Side-chain replacements in a nanobody modelled against an acyl carrier protein

The starting design was a nanobody (VHH) of 120 residues, modelled with all three of its binding loops (CDRs) against a largely helical site on an acyl carrier protein from Paenibacillus. All structures and effects on binding described here were computed, and none was measured in a laboratory.

Target sequence: MSEQLKSQLHTLVGEIIEVDDFASDAHLSEELSIDSMMLIEIVARIEQRYQVKVAEELLPQMTSVDAIYSVVSGLLSGESEAAAGASE

Starting nanobody sequence: DVQLVESGGGLVQAGGSLGLSCAASGTIFSGSLVGWYRQAPGKQREMVATSLDDDLLNYADSAKGRFTISRDNAKNTVYLQMNSLKPEDTAVYYCNYLPGVSLYSVPQYWGQGTQVTVSS

Here is the predicted structure of the unmutated complex.
Amino acid sequence: MSEQLKSQLHTLVGEIIEVDDFASDAHLSEELSIDSMMLIEIVARIEQRYQVKVAEELLPQMTSVDAIYSVVSGLLSGESEAAAGASE
Amino acid sequence: DVQLVESGGGLVQAGGSLGLSCAASGTIFSGSLVGWYRQAPGKQREMVATSLDDDLLNYADSAKGRFTISRDNAKNTVYLQMNSLKPEDTAVYYCNYLPGVSLYSVPQYWGQGTQVTVSS
Repeated sequence: MSEQLKSQLHTLVGEIIEVDDFASDAHLSEELSIDSMMLIEIVARIEQRYQVKVAEELLPQMTSVDAIYSVVSGLLSGESEAAAGASE
Repeated sequence: DVQLVESGGGLVQAGGSLGLSCAASGTIFSGSLVGWYRQAPGKQREMVATSLDDDLLNYADSAKGRFTISRDNAKNTVYLQMNSLKPEDTAVYYCNYLPGVSLYSVPQYWGQGTQVTVSS
């Protein structure tokens, strides 16, 4: 697991929503009051920073920094589900 | 302010191997994203392999099992080992580096490319 990736995502999200202290499992829309435009901006910066494409159907599950980490780490690994057998 | 220079390209027979290197003029930071992309004539540039950490490696389906990305941060160098090469691997290969030092400003660096030609 990449602690650097989680820390980077926490910082990125915090910068966009303008909150500097929040739990990584805090619900972004229900606890931190983000709207759909902020989520779109978060996704756009993630795509640019990590050179990945975040499919629209993934957006509903990106509800916290922890959830975003799960999505992004899977995109950056390509092996996250099969990685136990391929990590090697 | 970072320059990337690829080397190791050339002509190789199908089934052969080739190792590419990418030397950076500056520090390759831990936590940064490095990658190899390629562009064949008439096609869009496509990802071949990326590495965020030693653990977060991603490969295109066409490269999986044949290519290996690695990095040596002490030498500021990124590598792509290519085995079992096929004619469809013929392309210009580009090194890519995103330092990620500032999440607001996301500088991105590309090398000039190195030609890989795989003959049958």

Residues are numbered sequentially along each chain, without an antibody numbering scheme, and belong to the nanobody unless marked as the target's. In CDR1, Ser30 hydrogen-bonded to target Gln4, the Gly31 backbone bonded to target Gln4, Gln8 and Arg49, and Leu33 lay against target Tyr50 and Gln51. In CDR2, Leu52 met target Leu5 and Tyr50, Leu56 covered target Ser2, Leu5 and Ser73, and Asn58 bonded to the backbone of target Leu75. In CDR3, Leu98 and Val106 rested on target Arg49, and Leu103 on target Leu12. Each mutant was made from, and compared with, the best design up to that point, termed the parent.

(1) The binder was altered by L52V/D53N, and its predicted grip on the target was greatly loosened. Leu52 had sat against target Leu5 and Tyr50, while Asp53 only grazed target Gln4. The shorter valine may have fallen short of that hydrophobic patch, although Asn53 also removed a charge. The mutant could not be placed reliably on the target.

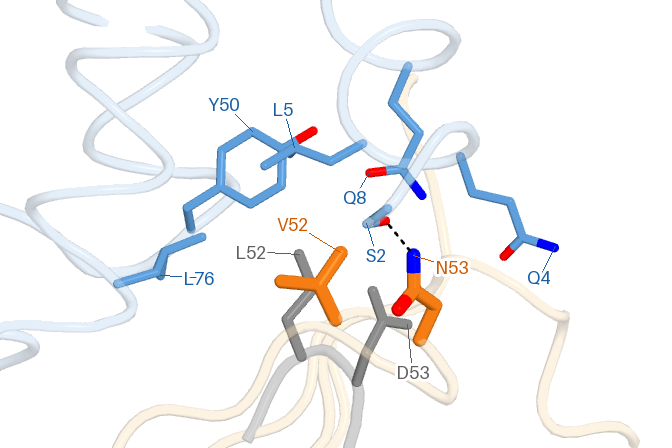
L52V/D53N near target Gln4, Leu5 and Tyr50, with old side chains in gray, new ones in orange and target residues in blue. In every panel, a dashed line is a polar contact in that particular model; the description keeps to bonds found in a majority of the models.

(2) The modelled interface after L33S/D53N/L103K was plausibly far less stable, with no dependable binding position. Serine offered little surface to replace Leu33 against target Tyr50 and Gln51, and lysine brought a charge to where Leu103 had met target Leu12. Either loss of hydrophobic contact could have contributed, as could the repeated CDR2 replacement.

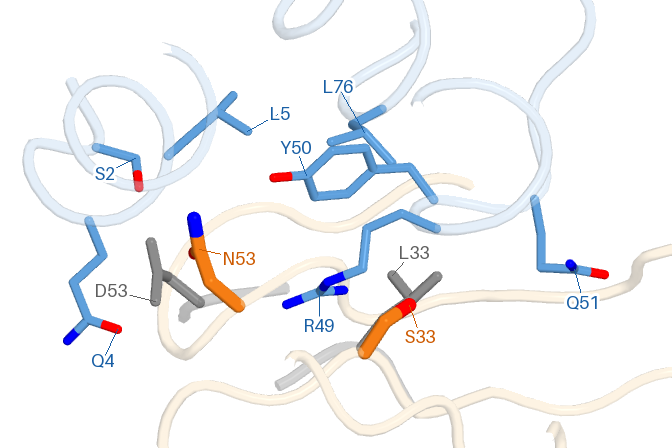
L33S/D53N laid onto the parent's pose, near target Gln4, Tyr50 and Gln51.

(3) When L52I/D55G/L56Y was introduced into the parent, predicted binding declined sharply and the docking became uncertain. Leu52 and Leu56 had both contacted target Leu5, whereas Asp55 only brushed target Met1. Isoleucine branches closer to the backbone than leucine and tyrosine is bulkier, so the pair may have fitted that surface poorly.

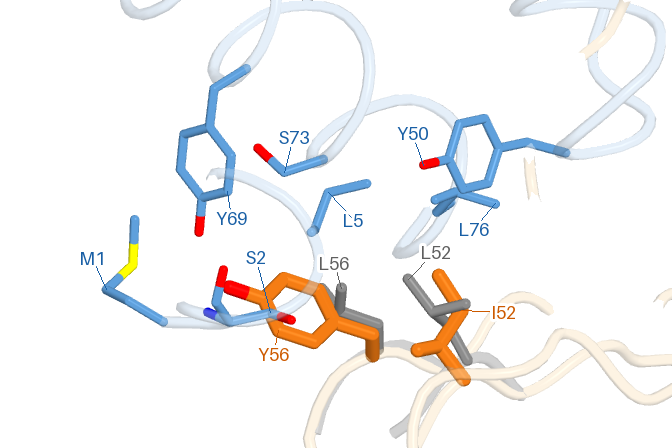
L56Y and L52I laid onto the parent's pose, near target Leu5, Tyr50 and Ser73.

(4) L52V/N96L/Y104H greatly weakened the predicted hold on the target and left no settled arrangement. In CDR3, Asn96 and Tyr104 had been marginal to target Gln51 and Arg45, respectively. Valine at 52 was shared with mutant 1, which pointed to lost contact with target Leu5 and Tyr50 without proving it.

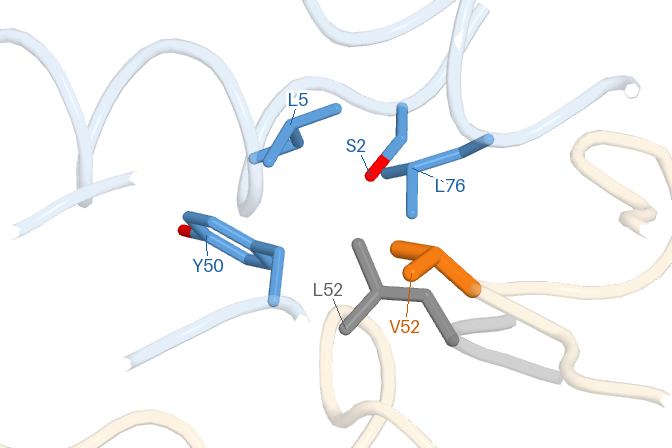
L52V near target Leu5, Tyr50 and Leu76.

(5) With G100K/Y104R, the computed interface was plausibly much less stable, and its geometry was unresolved. Gly100 had lain at the edge of target Arg49, and Tyr104 at the edge of target Arg45. Adding positive charges near these arginines may have caused repulsion, but the two replacements were not separated.

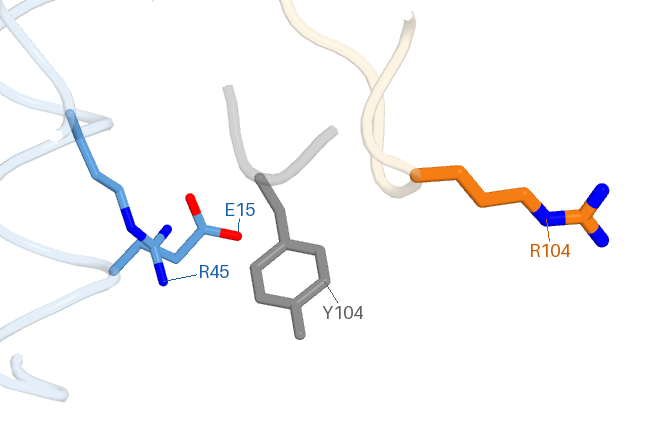
Y104R laid onto the parent's pose, near target Glu15 and Arg45.

(6) On introduction of L33F/L52G/D55G, predicted binding fell steeply, and no credible complex emerged. Gly52 removed the side chain that had met target Leu5 and Tyr50, while Phe33 added bulk beside the same tyrosine. Two new glycines may also have made CDR2 too flexible.

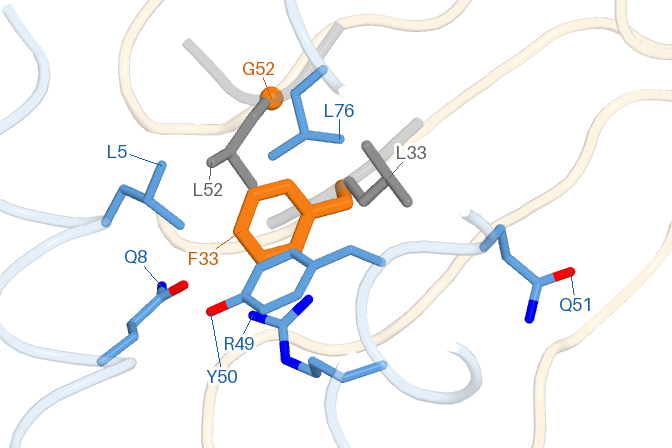
L33F/L52G laid onto the parent's pose, near target Leu5, Tyr50 and Gln51.

(7) The replacements L56Y/Y104W loosened the predicted grip, though less drastically than the preceding ones. Tyr104 had hardly reached target Arg45, whereas Leu56 had fitted against target Ser2, Leu5 and Ser73. An aromatic ring may have been awkward at 56, consistent with mutant 3, but the complex was too uncertain to show a clash.

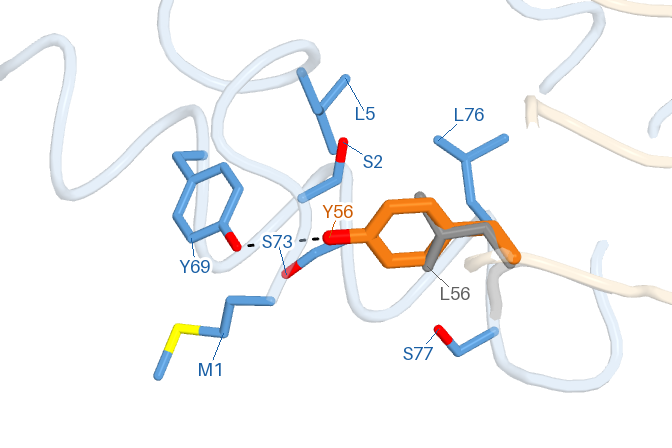
L56Y near target Ser2, Leu5 and Ser73.

(8) The interface predicted after L52W/D53Y/L103N was plausibly far less stable and had no well-defined position. Tryptophan and tyrosine placed large rings side by side near target Gln4, Leu5 and Tyr50, possibly crowding CDR2. The polar Asn103 was also a poor chemical match for target Leu12.

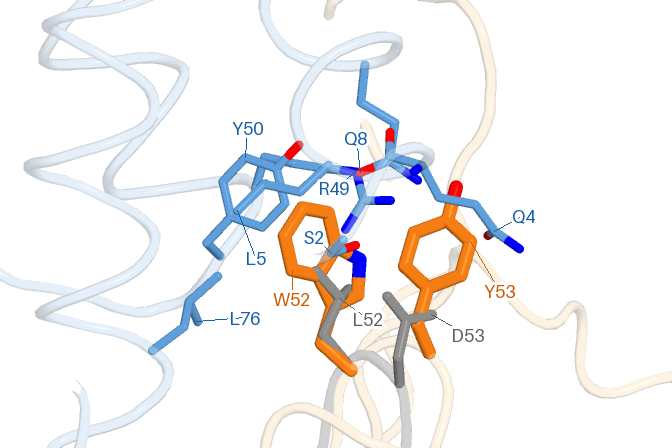
L52W/D53Y laid onto the parent's pose, near target Gln4, Leu5 and Tyr50.

(9) When the parent received L52E/G100R/Q108K, predicted binding declined severely, without a trustworthy docked structure. Glutamate put a charge at the hydrophobic contact with target Leu5 and Tyr50, where burial would be costly. Arg100 again set a positive charge near target Arg49. Gln108, in CDR3, had only skimmed target Gln51.

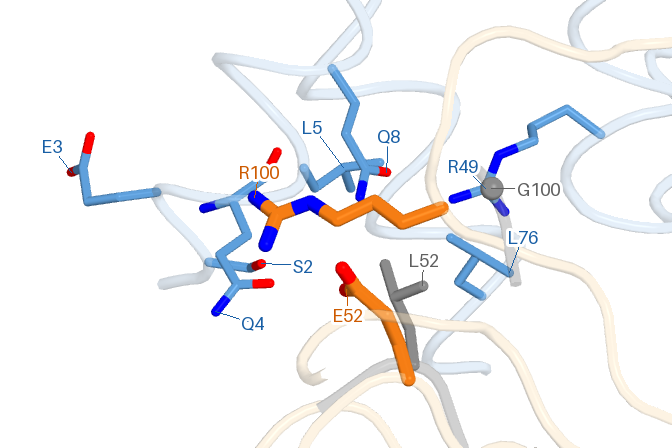
L52E/G100R laid onto the parent's pose, near target Leu5, Gln8 and Arg49.

(10) The binder was next altered by N58D/L98P/L103M, which greatly loosened its modelled grip and left its placement doubtful. Asn58 had bonded to the backbone of target Leu75, and aspartate lacks its side-chain hydrogen-bond donor. Proline may have distorted CDR3 where Leu98 had met target Arg49 and Gln51. Met103 kept a hydrophobic partner for target Leu12, but its own effect was unknown.

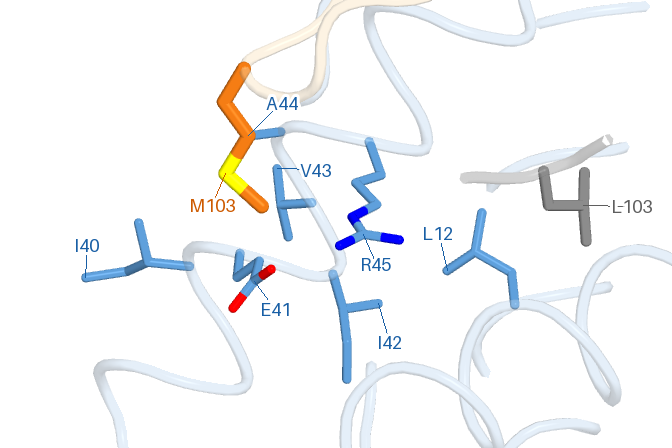
L103M near target Leu12 and Arg45.

(11) After L33W/L52F/Y59R, the predicted interface was plausibly much less stable, and no convincing orientation was found. Leu33 and Leu52 had both touched target Tyr50, so enlarging them together may have overfilled the space around its ring. Tyr59, in CDR2, had made no consistent contact with the target.

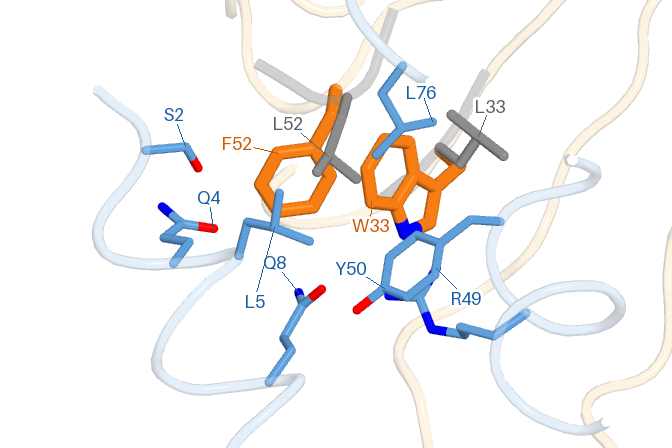
L33W/L52F laid onto the parent's pose, near target Leu5, Arg49 and Tyr50.

(12) With L56N/L103F/Y104Q in the parent, predicted binding dropped steeply and the complex was poorly defined. Asparagine replaced a hydrophobic contact with target Leu5 by a polar group, while phenylalanine demanded more room at target Leu12. Either was a plausible cause, and Tyr104 had offered little contact to lose.

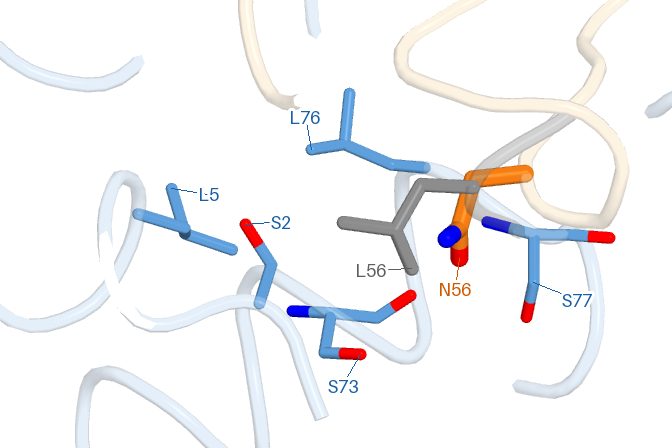
L56N near target Ser2, Leu5 and Ser73.

(13) S30A/D53S/L103P greatly relaxed the predicted grip, and the nanobody found no reliable seat. Alanine lacked the hydroxyl of Ser30, which had hydrogen-bonded to target Gln4, and Ser53 removed a charge nearby. Proline may have both constrained CDR3 and shortened its reach toward target Leu12.

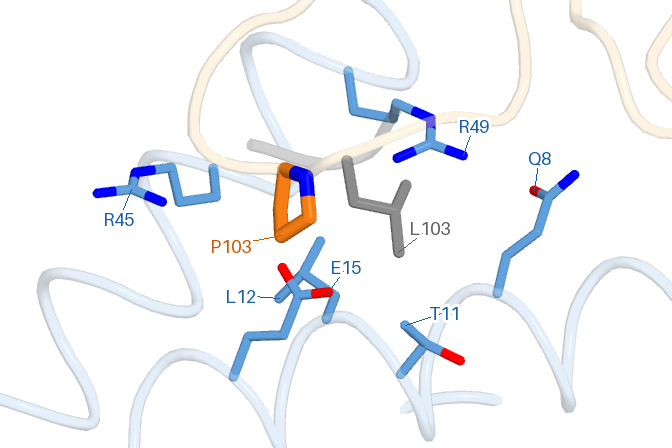
L103P near target Thr11, Leu12 and Arg45.

(14) The computed interface after G31E/L33W was plausibly far less stable, with no secure binding geometry. The Gly31 backbone had bonded to target Gln4, Gln8 and Arg49, a close approach that a side chain could obstruct. Trp33, also present in mutant 11, may have been too large beside target Tyr50 and Gln51.

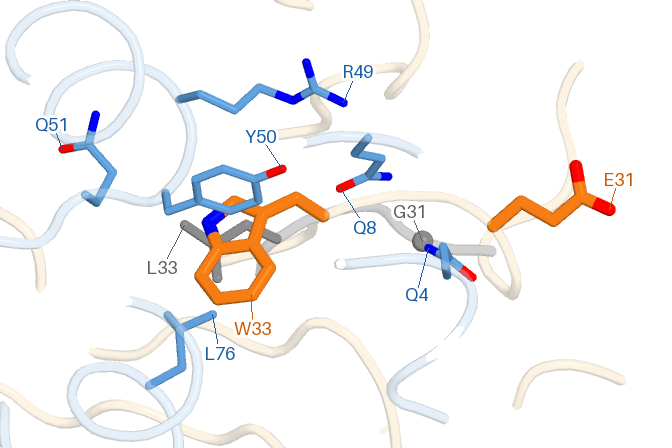
L33W and G31E near target Gln4, Gln8, Arg49 and Tyr50.

(15) When L52F/L57T was introduced, predicted binding improved, and this mutant became the parent. Phe52 kept the leucine's contacts with target Leu5 and Tyr50 and extended to target Gln4, Gln8 and Leu76, suggesting that a flat ring filled this partly hydrophobic surface more completely. Thr57 stayed peripheral, near target Leu76, Ser77 and Gly78. Elsewhere, Gly31 lost its bond to target Gln4, Leu56 left target Ser2, and Asn58 left target Leu76. The contacts favored Phe52 as the explanation, although it was not tested alone. Its presence in mutant 11 suggested that the benefit depended on the surrounding residues.

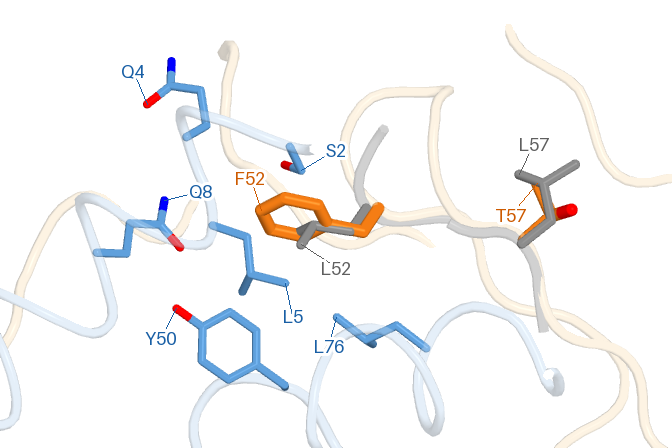
L52F/L57T near target Gln4, Leu5, Gln8, Tyr50 and Leu76.

(16) The new parent was altered by F29S/S102D/Y104R. Its predicted grip was tightened, and all three replacements were carried forward. Position 29, in CDR1, had no lasting target contact before or after, and position 102 only grazed target Arg49. Tyr104, which by then lay against target Glu15 and hydrogen-bonded to it, gave way to an arginine that only brushed target Glu15 and Arg45. The Gly100 backbone gained a hydrogen bond to target Gln8. Asp102 and Arg104 each lay near an opposite charge, which may have helped, but the direct contacts did not clearly explain the gain. Y104R had also appeared in mutant 5, so Lys100 or the earlier background may have accounted for that decline.

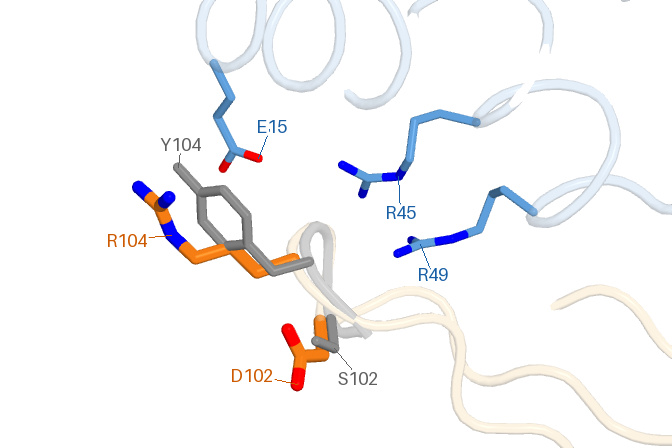
Y104R and S102D near target Glu15, Arg45 and Arg49.

(17) The modelled interface after G100L/V101T/L103I was plausibly more stable, and the replacements were retained. Leu100 exchanged the glycine's backbone bond to target Gln8 for one to target Arg49, and settled against that arginine and target Tyr50. An uncharged side chain could cover the ring and the arginine's hydrocarbon stem without the repulsion expected of lysine or arginine. Ile103 kept the leucine's contact with target Thr11 and its backbone bond to target Arg45, while trading target Glu15 and Arg49 for target Leu12. Thr101 lost the valine's faint contact with target Arg49. The individual contributions were not isolated.

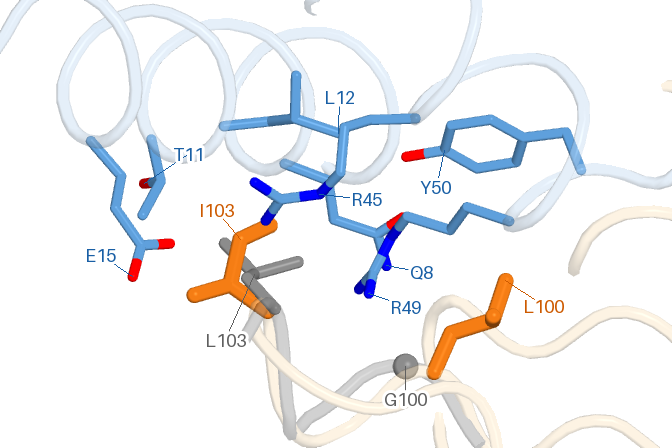
L103I and G100L near target Thr11, Leu12, Arg45, Arg49 and Tyr50.

The best design overall was mutant 17, carrying F29S/L52F/L57T/G100L/V101T/S102D/L103I/Y104R. It was predicted to bind far better than the starting design, with moderate confidence in the interface. In this model, Arg104 formed a salt bridge with target Glu15, and the Asp102 backbone bonded to target Arg49.

Final nanobody sequence: DVQLVESGGGLVQAGGSLGLSCAASGTISSGSLVGWYRQAPGKQREMVATSFDDDLTNYADSAKGRFTISRDNAKNTVYLQMNSLKPEDTAVYYCNYLPLTDIRSVPQYWGQGTQVTVSS

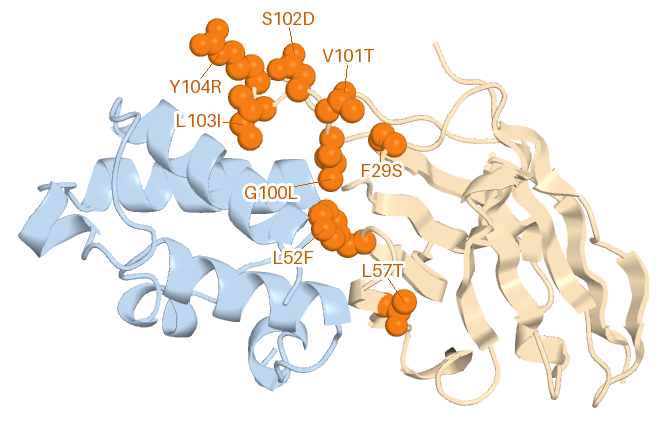
The whole final complex, with the target in pale blue, the binder in pale orange and side chains that differ from the start as orange spheres.

The predictions favored hydrophobic cover around target Leu5, Tyr50 and Leu76, supplied by phenylalanine at 52 and flanked by leucines at 33 and 56. In CDR3, they favored leucine at 100 against target Arg49 and Tyr50, isoleucine at 103 against target Thr11 and Leu12, and arginine at 104 opposite target Glu15, with Leu98 and Val106 retained. Hydrogen bonds from Ser30 and the Gly31 backbone to target Gln4 and Gln8, and from the CDR3 backbone to target Arg45 and Arg49, completed the core of the interface.

Because replacements always came in groups, the cautions apply to combinations. The predictions disfavored those with a small, charged, beta-branched or very large residue at 52, a positive charge at 100, a polar residue or proline at 103, or any tested replacement of Gly31, Leu33 or Leu56.